# Swap by Swap: A Minibinder on ADP-Ribosylation Factor 3

The target is ADP-ribosylation factor 3, and the binder is a small designed protein.

Target sequence: MGILFTRMFSSVFGNKEARILVLGLDNAGKTTILYRLQMGEVVSTIPTIGFNVETVQYNNIKFQVWDLGGQTSIRPYWRCYFPNTQAVIYVVDSSDTDRIGVAKEEFHAILEEDELKGAVVLIFANKQDLPGALDDAAVTEALELHKIKSRQWAIFKTCAVKGEGLFEGLDWLSNTLKSGSG

Starting binder sequence: SNLRLLLAVYRLLRRAQRAAKRGDKRRARRYLREAKEIIKKLDPKRSSDEIRLFREQIESIERELRSQ

In silico complex, binder last:
């Protein structure tokens, strides 16, 4: 399992430096996903005014991770991380229906950035093990994913604490990035 | 931040598991103690699933060490 994940991503970019953003509200399960996939080493970063960005380095790929849902005044500082971004992995707590509207607003704010228009989008409808979790169709509607234009995207149901659904989503991402049809 | 603390626990548990697989009980136990201290700093309202996962993994590693 770990060998497949390693080879899957190493073949996508060759020796070129690449960036993948891992985003979502706090408690969405971003760290659990990184842990389950054994993706790289955590690298200490210089503190960023207004928000905290963590980097997980795997070969020539930087997975850059931060929590959304803070003050909108910090959004200009996000732009430091958009150049050369190949994909956005957006993680949603499917059981947190009180905050799914905030998750929608943050998601579309990110996708409106010009420097991210070439990025492929993978959505994880996470925490499917919890009571009241919305399924992928309901998350699609709640996030208004139908509004995504001119880019490839997919949504997968996941339970990151059990490792379910993660491989399927990353397999889709890897294949989509390899095809260059992004 | 809570994200930074979660990733620190992630790193420590990986180190503890590797040490346990090598039979290095001293290092494995040290990494587990450090992870437990960081878990105390986490906001349980914001990290309940992660905290549960981490505690289960700590217990699993401790069980492995006792069986050696």
């Amino acid at each position: 399992m770990g060998i497949l994940f390693t080879r899957m991503f190493s073949s996508v970019f060759g020796n070129k430096e690449a960036r993948i953003l891992v985003l979502g509200l706090d408690n969405a399960g971003k760290t659990t996903i990184l842990y389950r996939l054994q993706m790289g080493e955590v690298v200490s970063t210089i503190p960023t005014i207004g928000f905290n960005v963590e980097t997980v380095q795997y070969n020539n790929i930087k997975f850059q991770v931060w929590d959304l849902g803070g003050q909108t005044s910090i959004r200009p500082y996000w732009r430091c991380y958009f150049p050369n971004t190949q994909a956005v992995i957006y993680v949603v707590d499917s059981s947190d229906t009180d905050r799914i509207g905030v998750a929608k607003e943050e998601f579309h704010a990110i996708l409106e950035e010009d420097e991210l228009k070439g990025a492929v989008v993978l959505i994880f409808a996470n925490k499917q093990d919890l009571p009241g979790a919305l399924d992928d169709a309901a998350v699609t509607e709640a996030l208004e994913l139908h509004k995504i234009k001119s880019r490839q995207w997919a949504i997968f149901k996941t339970c990151a604490v059990k490792g379910e659904g993660l491989f399927e989503g990353l397999d889709w991402l890897s294949n989509t990035l390899k095809s260059g049809s992004g | 931040s809570n994200l930074r603390l979660l990733l620190a626990v992630y790193r420590l548990l990986r180190r503890a598991q590797r040490a346990a697989k090598r039979g290095d009980k001293r290092r494995a136990r040290r990494y587990l103690r450090e992870a437990k201290e960081i878990i105390k700093k986490l906001d349980p309202k914001r990290s309940s699933d992660e905290i549960r996962l981490f505690r289960e993994q700590i217990e699993s590693i401790e069980r492995e060490l006792r069986s050696q």

Every structure and every binding effect described here is inferred by computation; none has been observed in an experiment.

## L53→A

The first step makes one swap in the starting design, which serves as the current lead: L53→A. The variant underperforms by a wide margin in silico, so the lead stays as it is.

L53 sits on the binder's third helix, where its side chain rests against the target's T32. Alanine keeps the greasy character but gives up most of the size, and the model no longer places residue 53 with any confidence. A likely reason is lost bulk: the short side chain leaves less surface to bury against the target.

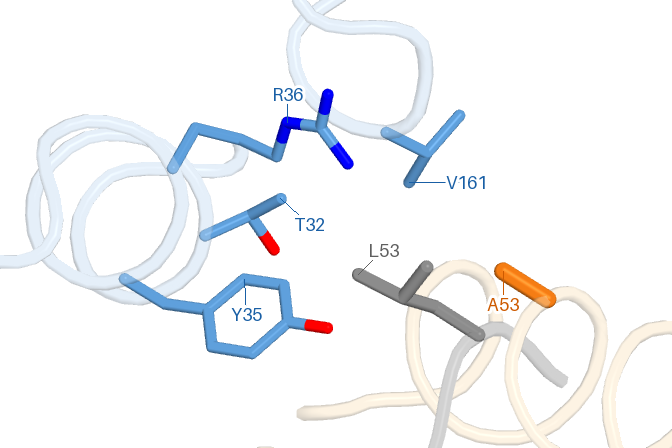
Close-up of L53→A, with the old side chain in gray, the new one in orange and the target's T32, Y35, R36 and V161 in blue. Here and below, any dashes link polar atoms that lie close in one sampled model; some don't hold up in repeat predictions, and the text doesn't count them.

## L7→F + E50→K

Next come two swaps together, L7→F on the first helix and E50→K on the third. Predicted affinity decreases, and neither swap is kept.

In the lead, L7 nestles among the target's T31, V42 and E54, while E50 makes only glancing contact with N27, G29 and T32. Neither new side chain gets a dependable position in the model. The phenylalanine is larger than leucine but still greasy; the lysine turns a negative charge into a positive one. That reversal may be the costlier change, but the two swaps arrive together, so this step cannot say which one hurts.

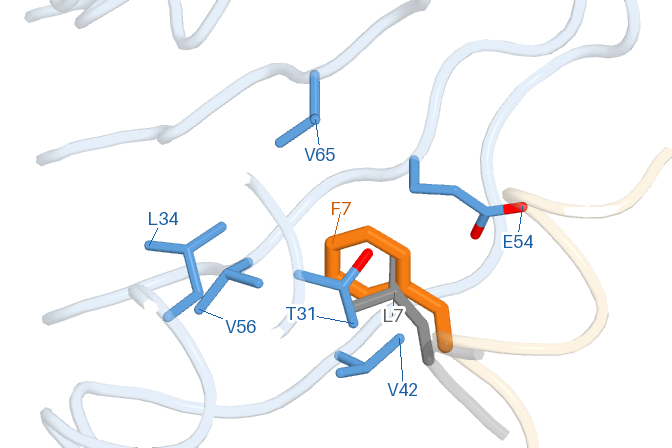
Close-up of L7→F, with the target's T31, L34, V42, E54, V56 and V65.

## E50→H

Here position 50 changes alone, from glutamate to histidine. The result is a large drop in predicted affinity, and the current lead keeps its glutamate.

That is a big effect for a residue that only grazes the target's N27, G29 and T32. The histidine's placement is uncertain, so the contacts do not really explain the loss. One tentative reading is that the glutamate's negative charge matters here, since histidine does not supply it.

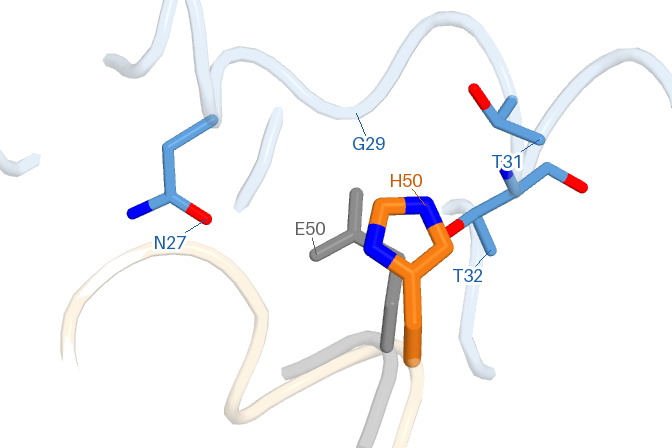
Close-up of E50→H, with the target's N27, G29, T31 and T32.

## R4→T

This step swaps R4→T, near the start of the binder's first helix. Predicted affinity holds about level with the current lead, and the swap is not carried forward.

R4 hydrogen-bonds to the target's N52 and forms a salt bridge with E54. Threonine has no charge, so the salt bridge goes, yet the smaller side chain is modelled with hydrogen bonds to both N52 and E54 and still rests against E54. Keeping polar contact with the same two residues probably offsets the lost charge pairing. There are small shifts elsewhere too: binder R18 pairs with the target's E41, while binder D49 loses some of its packing on K127.

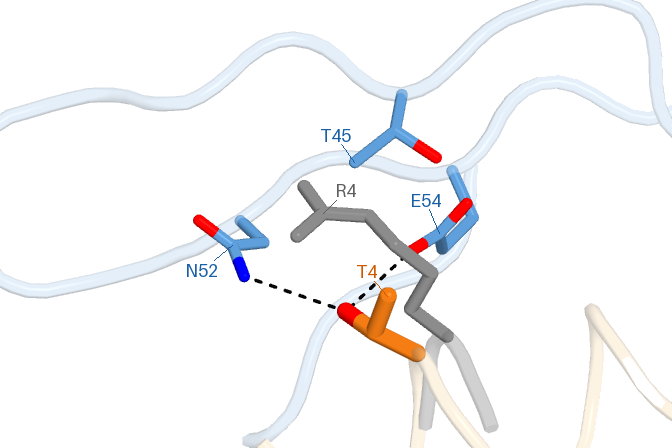
Close-up of R4→T, with the target's T45, N52 and E54.

## L3→E

One swap is made, L3→E, a turn or so before L7 on the same helix. It falls far behind the current lead in silico, and leucine stays.

L3 lies against the target's E54, V65 and W66, a largely greasy patch on its strands. Glutamate brings a negative charge to a place where the neighbors are two nonpolar side chains and another acid. The model finds no trustworthy position for it. The simplest inference is that this spot needs a greasy side chain, and glutamate takes that away.

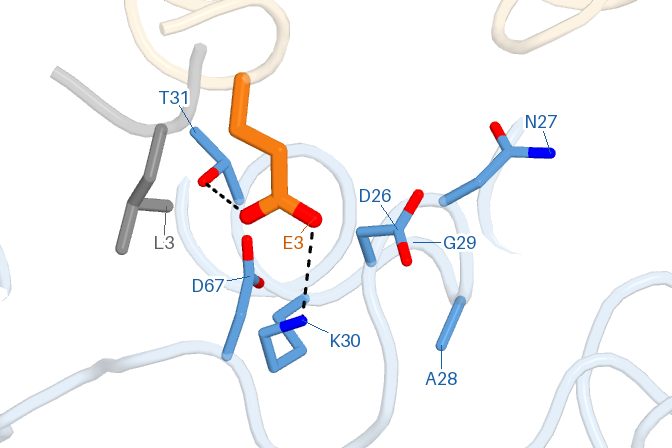
Close-up of L3→E, with the target's D26, N27, A28, G29, K30, T31 and D67.

## L7→H + Q57→N

Two swaps are tested together: L7→H on the first helix and Q57→N on the third. The pair underperforms badly in silico, and both original residues remain.

L7 supplies greasy packing against the target's T31, V42 and E54, while Q57 both hydrogen-bonds to Y35 and lies against it. Histidine is more polar than leucine, and asparagine is a shorter version of glutamine that may not reach as far. Both replacements end up without a confident placement. Either change could weaken the interface, and the pairing hides how much each contributes.

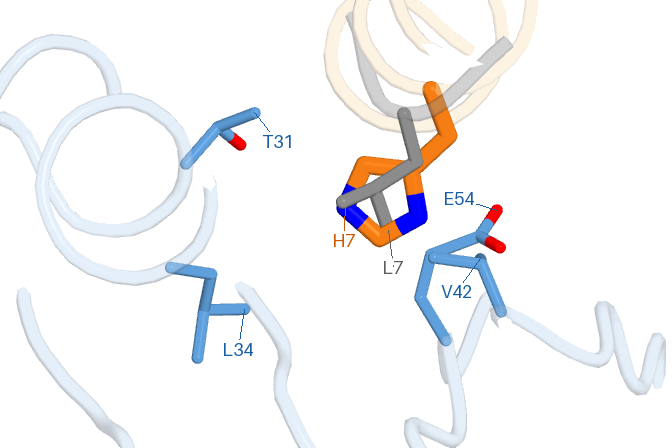
Close-up of L7→H, with the target's T31, L34, V42 and E54.

## Q57→W

Now position 57 changes by itself, from glutamine to tryptophan. Predicted affinity decreases, so glutamine remains in the current lead.

Q57 has a compact, two-part contact with the target's Y35: a hydrogen bond plus packing. Tryptophan offers a large aromatic surface, which might sound ideal beside a tyrosine, but the model cannot settle where it goes. Its size is the likeliest problem, as the side chain is far bulkier than the one it replaces.

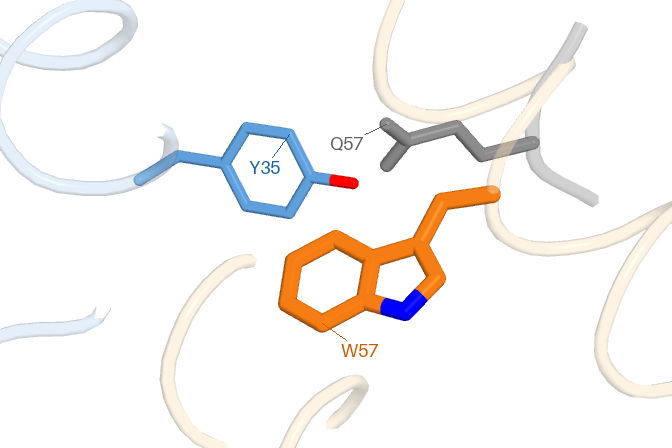
Close-up of Q57→W, with the target's Y35.

## Y10→K + E50→Q

This step pairs Y10→K, midway along the first helix, with E50→Q on the third. The variant underperforms the current lead in silico, and neither swap is retained.

Y10 rests against the target's Y35 and V42, and its side chain hydrogen-bonds to the backbone of M39. Lysine lacks the aromatic ring and adds a positive charge. At position 50, glutamine is close to glutamate in size but carries no charge. Neither new residue is placed reliably. Losing the tyrosine's ring is a plausible cause, though the change at position 50 may share the blame.

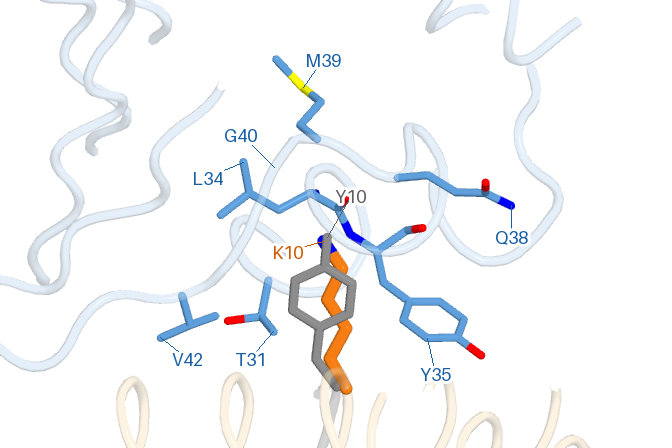
Close-up of Y10→K, the variant laid onto the earlier design's pose, with the target's T31, L34, Y35, Q38, M39, G40 and V42.

## R52→F

The swap is R52→F, on the third helix beside L53. It outperforms the current lead in silico and becomes the new lead.

The direct contacts say little about why. R52 only brushes the target's D129 and V161, and F52 only brushes V161. Around it, binder E50 now rests against T31 and T32, and R18 pairs with E41, while D49 loses its salt bridge with K127. Perhaps a greasy side chain suits the neighborhood of V161 better than a charged one, but so light a contact makes that a cautious guess.

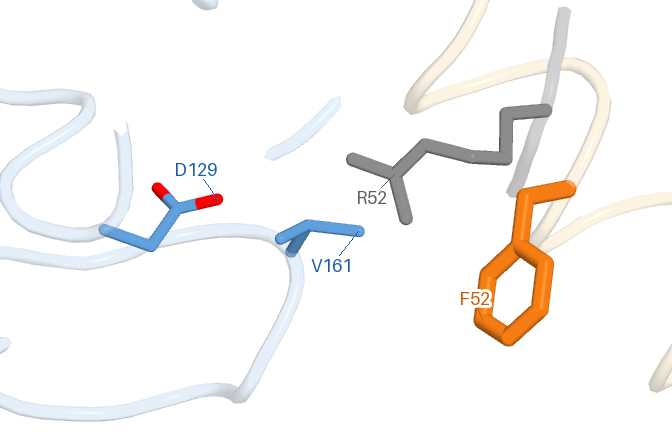
Close-up of R52→F, with the target's D129 and V161.

## D49→V + Q57→I

With F52 in place, two more third-helix swaps are tried: D49→V and Q57→I. Predicted affinity decreases sharply, and the lead is unchanged.

In this lead D49 lies against the target's V161, and Q57 still hydrogen-bonds to Y35 while packing on it. Valine and isoleucine are both greasy, and neither side chain can form a hydrogen bond. The modelled positions of both are unreliable. Losing the polar link to Y35 would fit the result, but the valine cannot be cleared on this evidence.

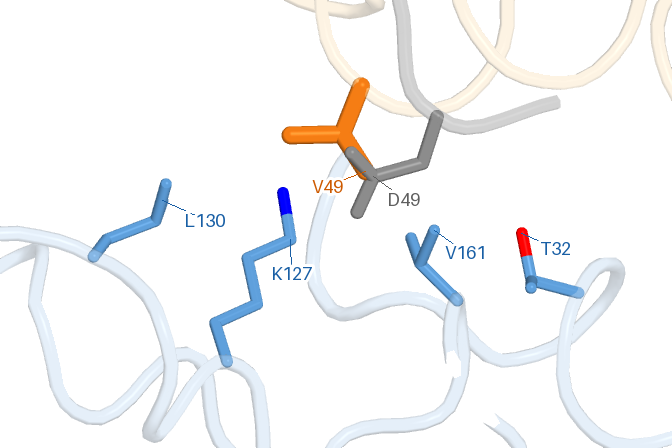
Close-up of D49→V, with the target's T32, K127, L130 and V161.

## Q57→H

Position 57 is changed alone once more, this time to histidine. Predicted affinity increases, and H57 joins F52 in the current lead.

Like the glutamine, the histidine hydrogen-bonds to the target's Y35 and rests against it. It therefore keeps both parts of the old contact while offering a small aromatic ring, which may pack better beside the tyrosine without tryptophan's bulk. Elsewhere, binder Y10 gains packing on L34, and R11 gains a hydrogen bond to S44.

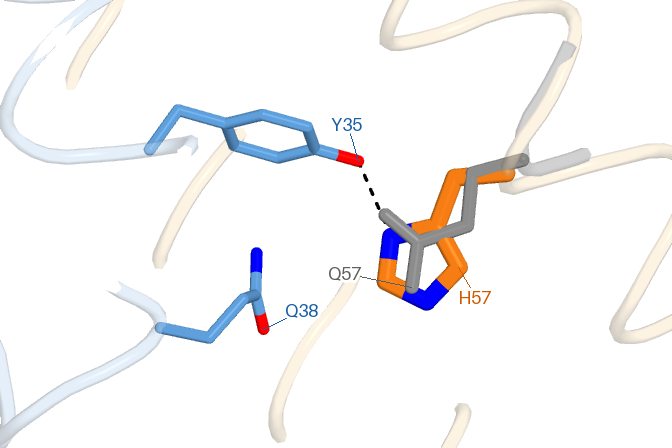
Close-up of Q57→H, with the target's Y35 and Q38.

## L7→F + E64→M

This step combines L7→F on the first helix with E64→M near the end of the third. Together they outperform the current lead in silico, and both are carried forward.

L7 touches the target's T31, V42 and E54. F7 keeps all three and adds L34 and V56, so its larger greasy surface is the likelier source of the gain. Residue 64 has no steady contact with the target before or after, though an indirect effect from methionine cannot be excluded. The same L7→F lost ground earlier beside E50→K, in a lead without F52 and H57, so its partner or its surroundings may decide how it fares. Nearby, Y10 moves its hydrogen bond from the backbone of M39 to that of L34, and R4 gives up its contact with E54.

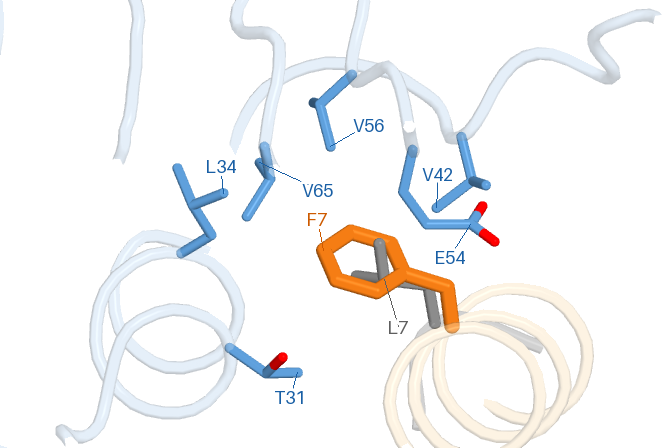
Close-up of L7→F, with the target's T31, L34, V42, E54, V56 and V65.

## S60→E

One swap is made, S60→E, on the third helix. Predicted affinity is essentially unchanged, and serine stays in the current lead.

Neither serine nor glutamate makes steady contact with the target. A new charge here has no close partner to attract or repel, which fits the flat result.

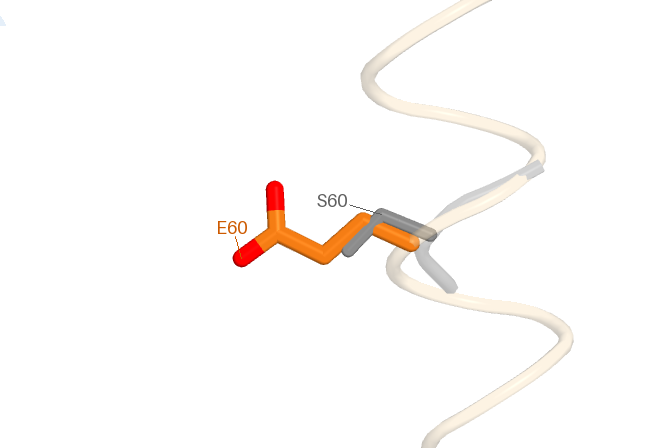
Close-up of S60→E, where no target residue is near enough to be drawn.

## L3→A

Position 3 is revisited with L3→A. The variant trails the current lead by a wide margin in silico, so leucine is kept.

L3 packs on the target's E54, V65 and W66; A3 manages only a faint touch on E54. Y10 regains its hydrogen bond to the backbone of M39, but that does not rescue the prediction. Alanine is greasy yet small, so the loss suggests that this patch needs bulk as well as a nonpolar character.

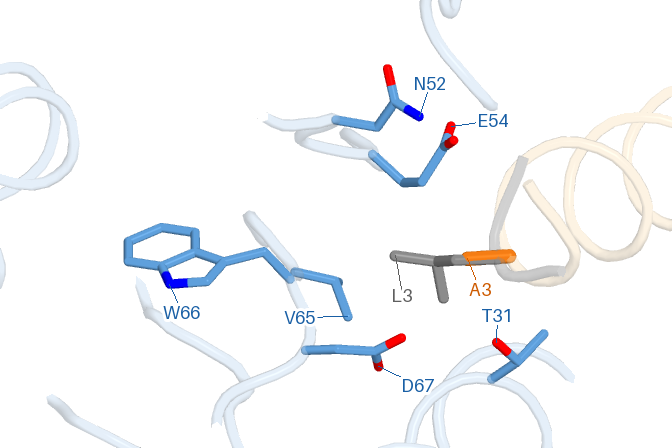
Close-up of L3→A, with the target's T31, N52, E54, V65, W66 and D67.

## F54→G

On the third helix, F54→G removes a whole side chain. Predicted affinity decreases, and the lead keeps its phenylalanine.

F54 lies against the target's Y35, and glycine leaves barely any contact there. With no side chain to offer, it cannot replace the aromatic surface, which is probably what costs the design.

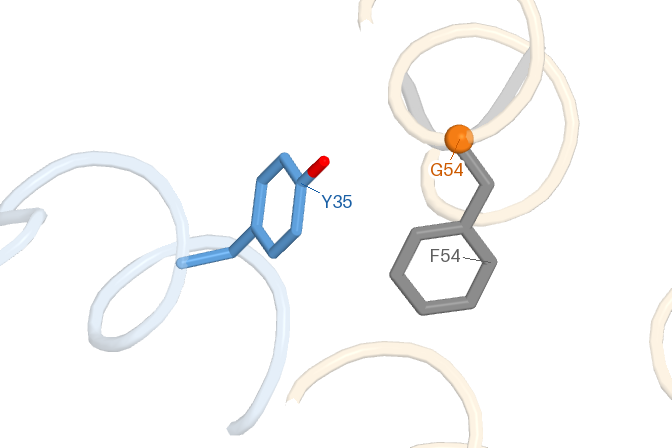
Close-up of F54→G, with the target's Y35.

## F7→W

Position 7 changes again, from phenylalanine to the larger tryptophan. The swap underperforms heavily in silico, and F7 remains.

F7 touches the target's T31, L34, V42, E54 and V56. Tryptophan is aromatic too, but the model gives it no dependable position. The extra size probably exceeds what this site can take in.

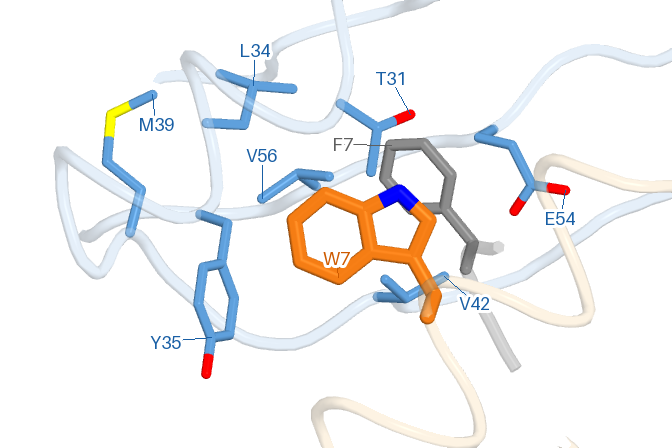
Close-up of F7→W, with the target's T31, L34, Y35, M39, V42, E54 and V56.

## The best design

The overall best is the lead carrying R52→F, Q57→H, L7→F and E64→M. It is predicted to bind far better than the starting design, and its modelled interface is confident.

Best binder sequence: SNLRLLFAVYRLLRRAQRAAKRGDKRRARRYLREAKEIIKKLDPKRSSDEIFLFREHIESIERMLRSQ

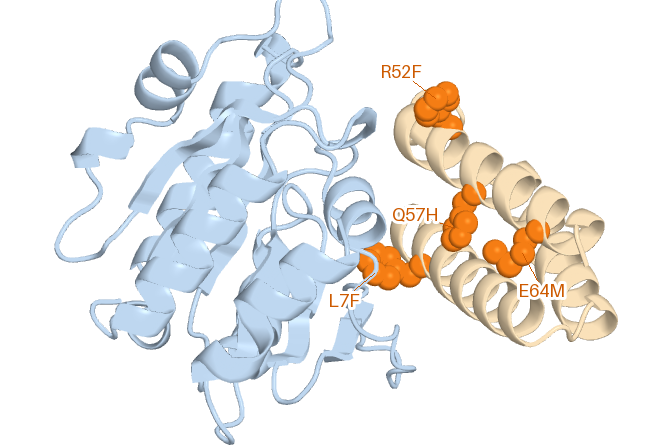
The whole complex, with the target in pale blue, the binder in pale orange and the side chains that differ from the start shown as orange spheres.

## What this target wants from a binder

The predictions favor a greasy core on the first helix. Position 3 needs a bulky nonpolar side chain against the target's V65 and W66: alanine and glutamate both cost a great deal. Position 7, facing T31, L34, V42, E54 and V56, favors phenylalanine in the best design, though that swap came in with E64→M and had failed in other company. Tryptophan there is too much. Y10 seems worth keeping for its ring and its hydrogen bond, but its one replacement was tested alongside another change.

On the third helix, the predictions favor leucine at 53 and phenylalanine at 54, where trimming the side chain hurts. Position 57 wants a modest side chain that can both hydrogen-bond to Y35 and pack on it. Histidine does this best, while tryptophan loses ground; asparagine and isoleucine appeared only in losing pairs. Phenylalanine helps at 52 for reasons the contacts leave unclear.

Charge calls for care. Glutamate at 50 is best left alone: histidine costs a lot by itself, and lysine and glutamine both sat in losing pairs. In the best design, R14 and R18 pair with the target's E41, and R46 with D26. These match opposite charges sensibly, but no swap tested them.

Some positions are forgiving. Threonine can stand in for R4 at little predicted cost, and S60 lies too far from the target to matter much. The general pattern is to fill the greasy patches without overfilling them, keep the polar link to Y35, and avoid putting charge where the target offers a nonpolar surface.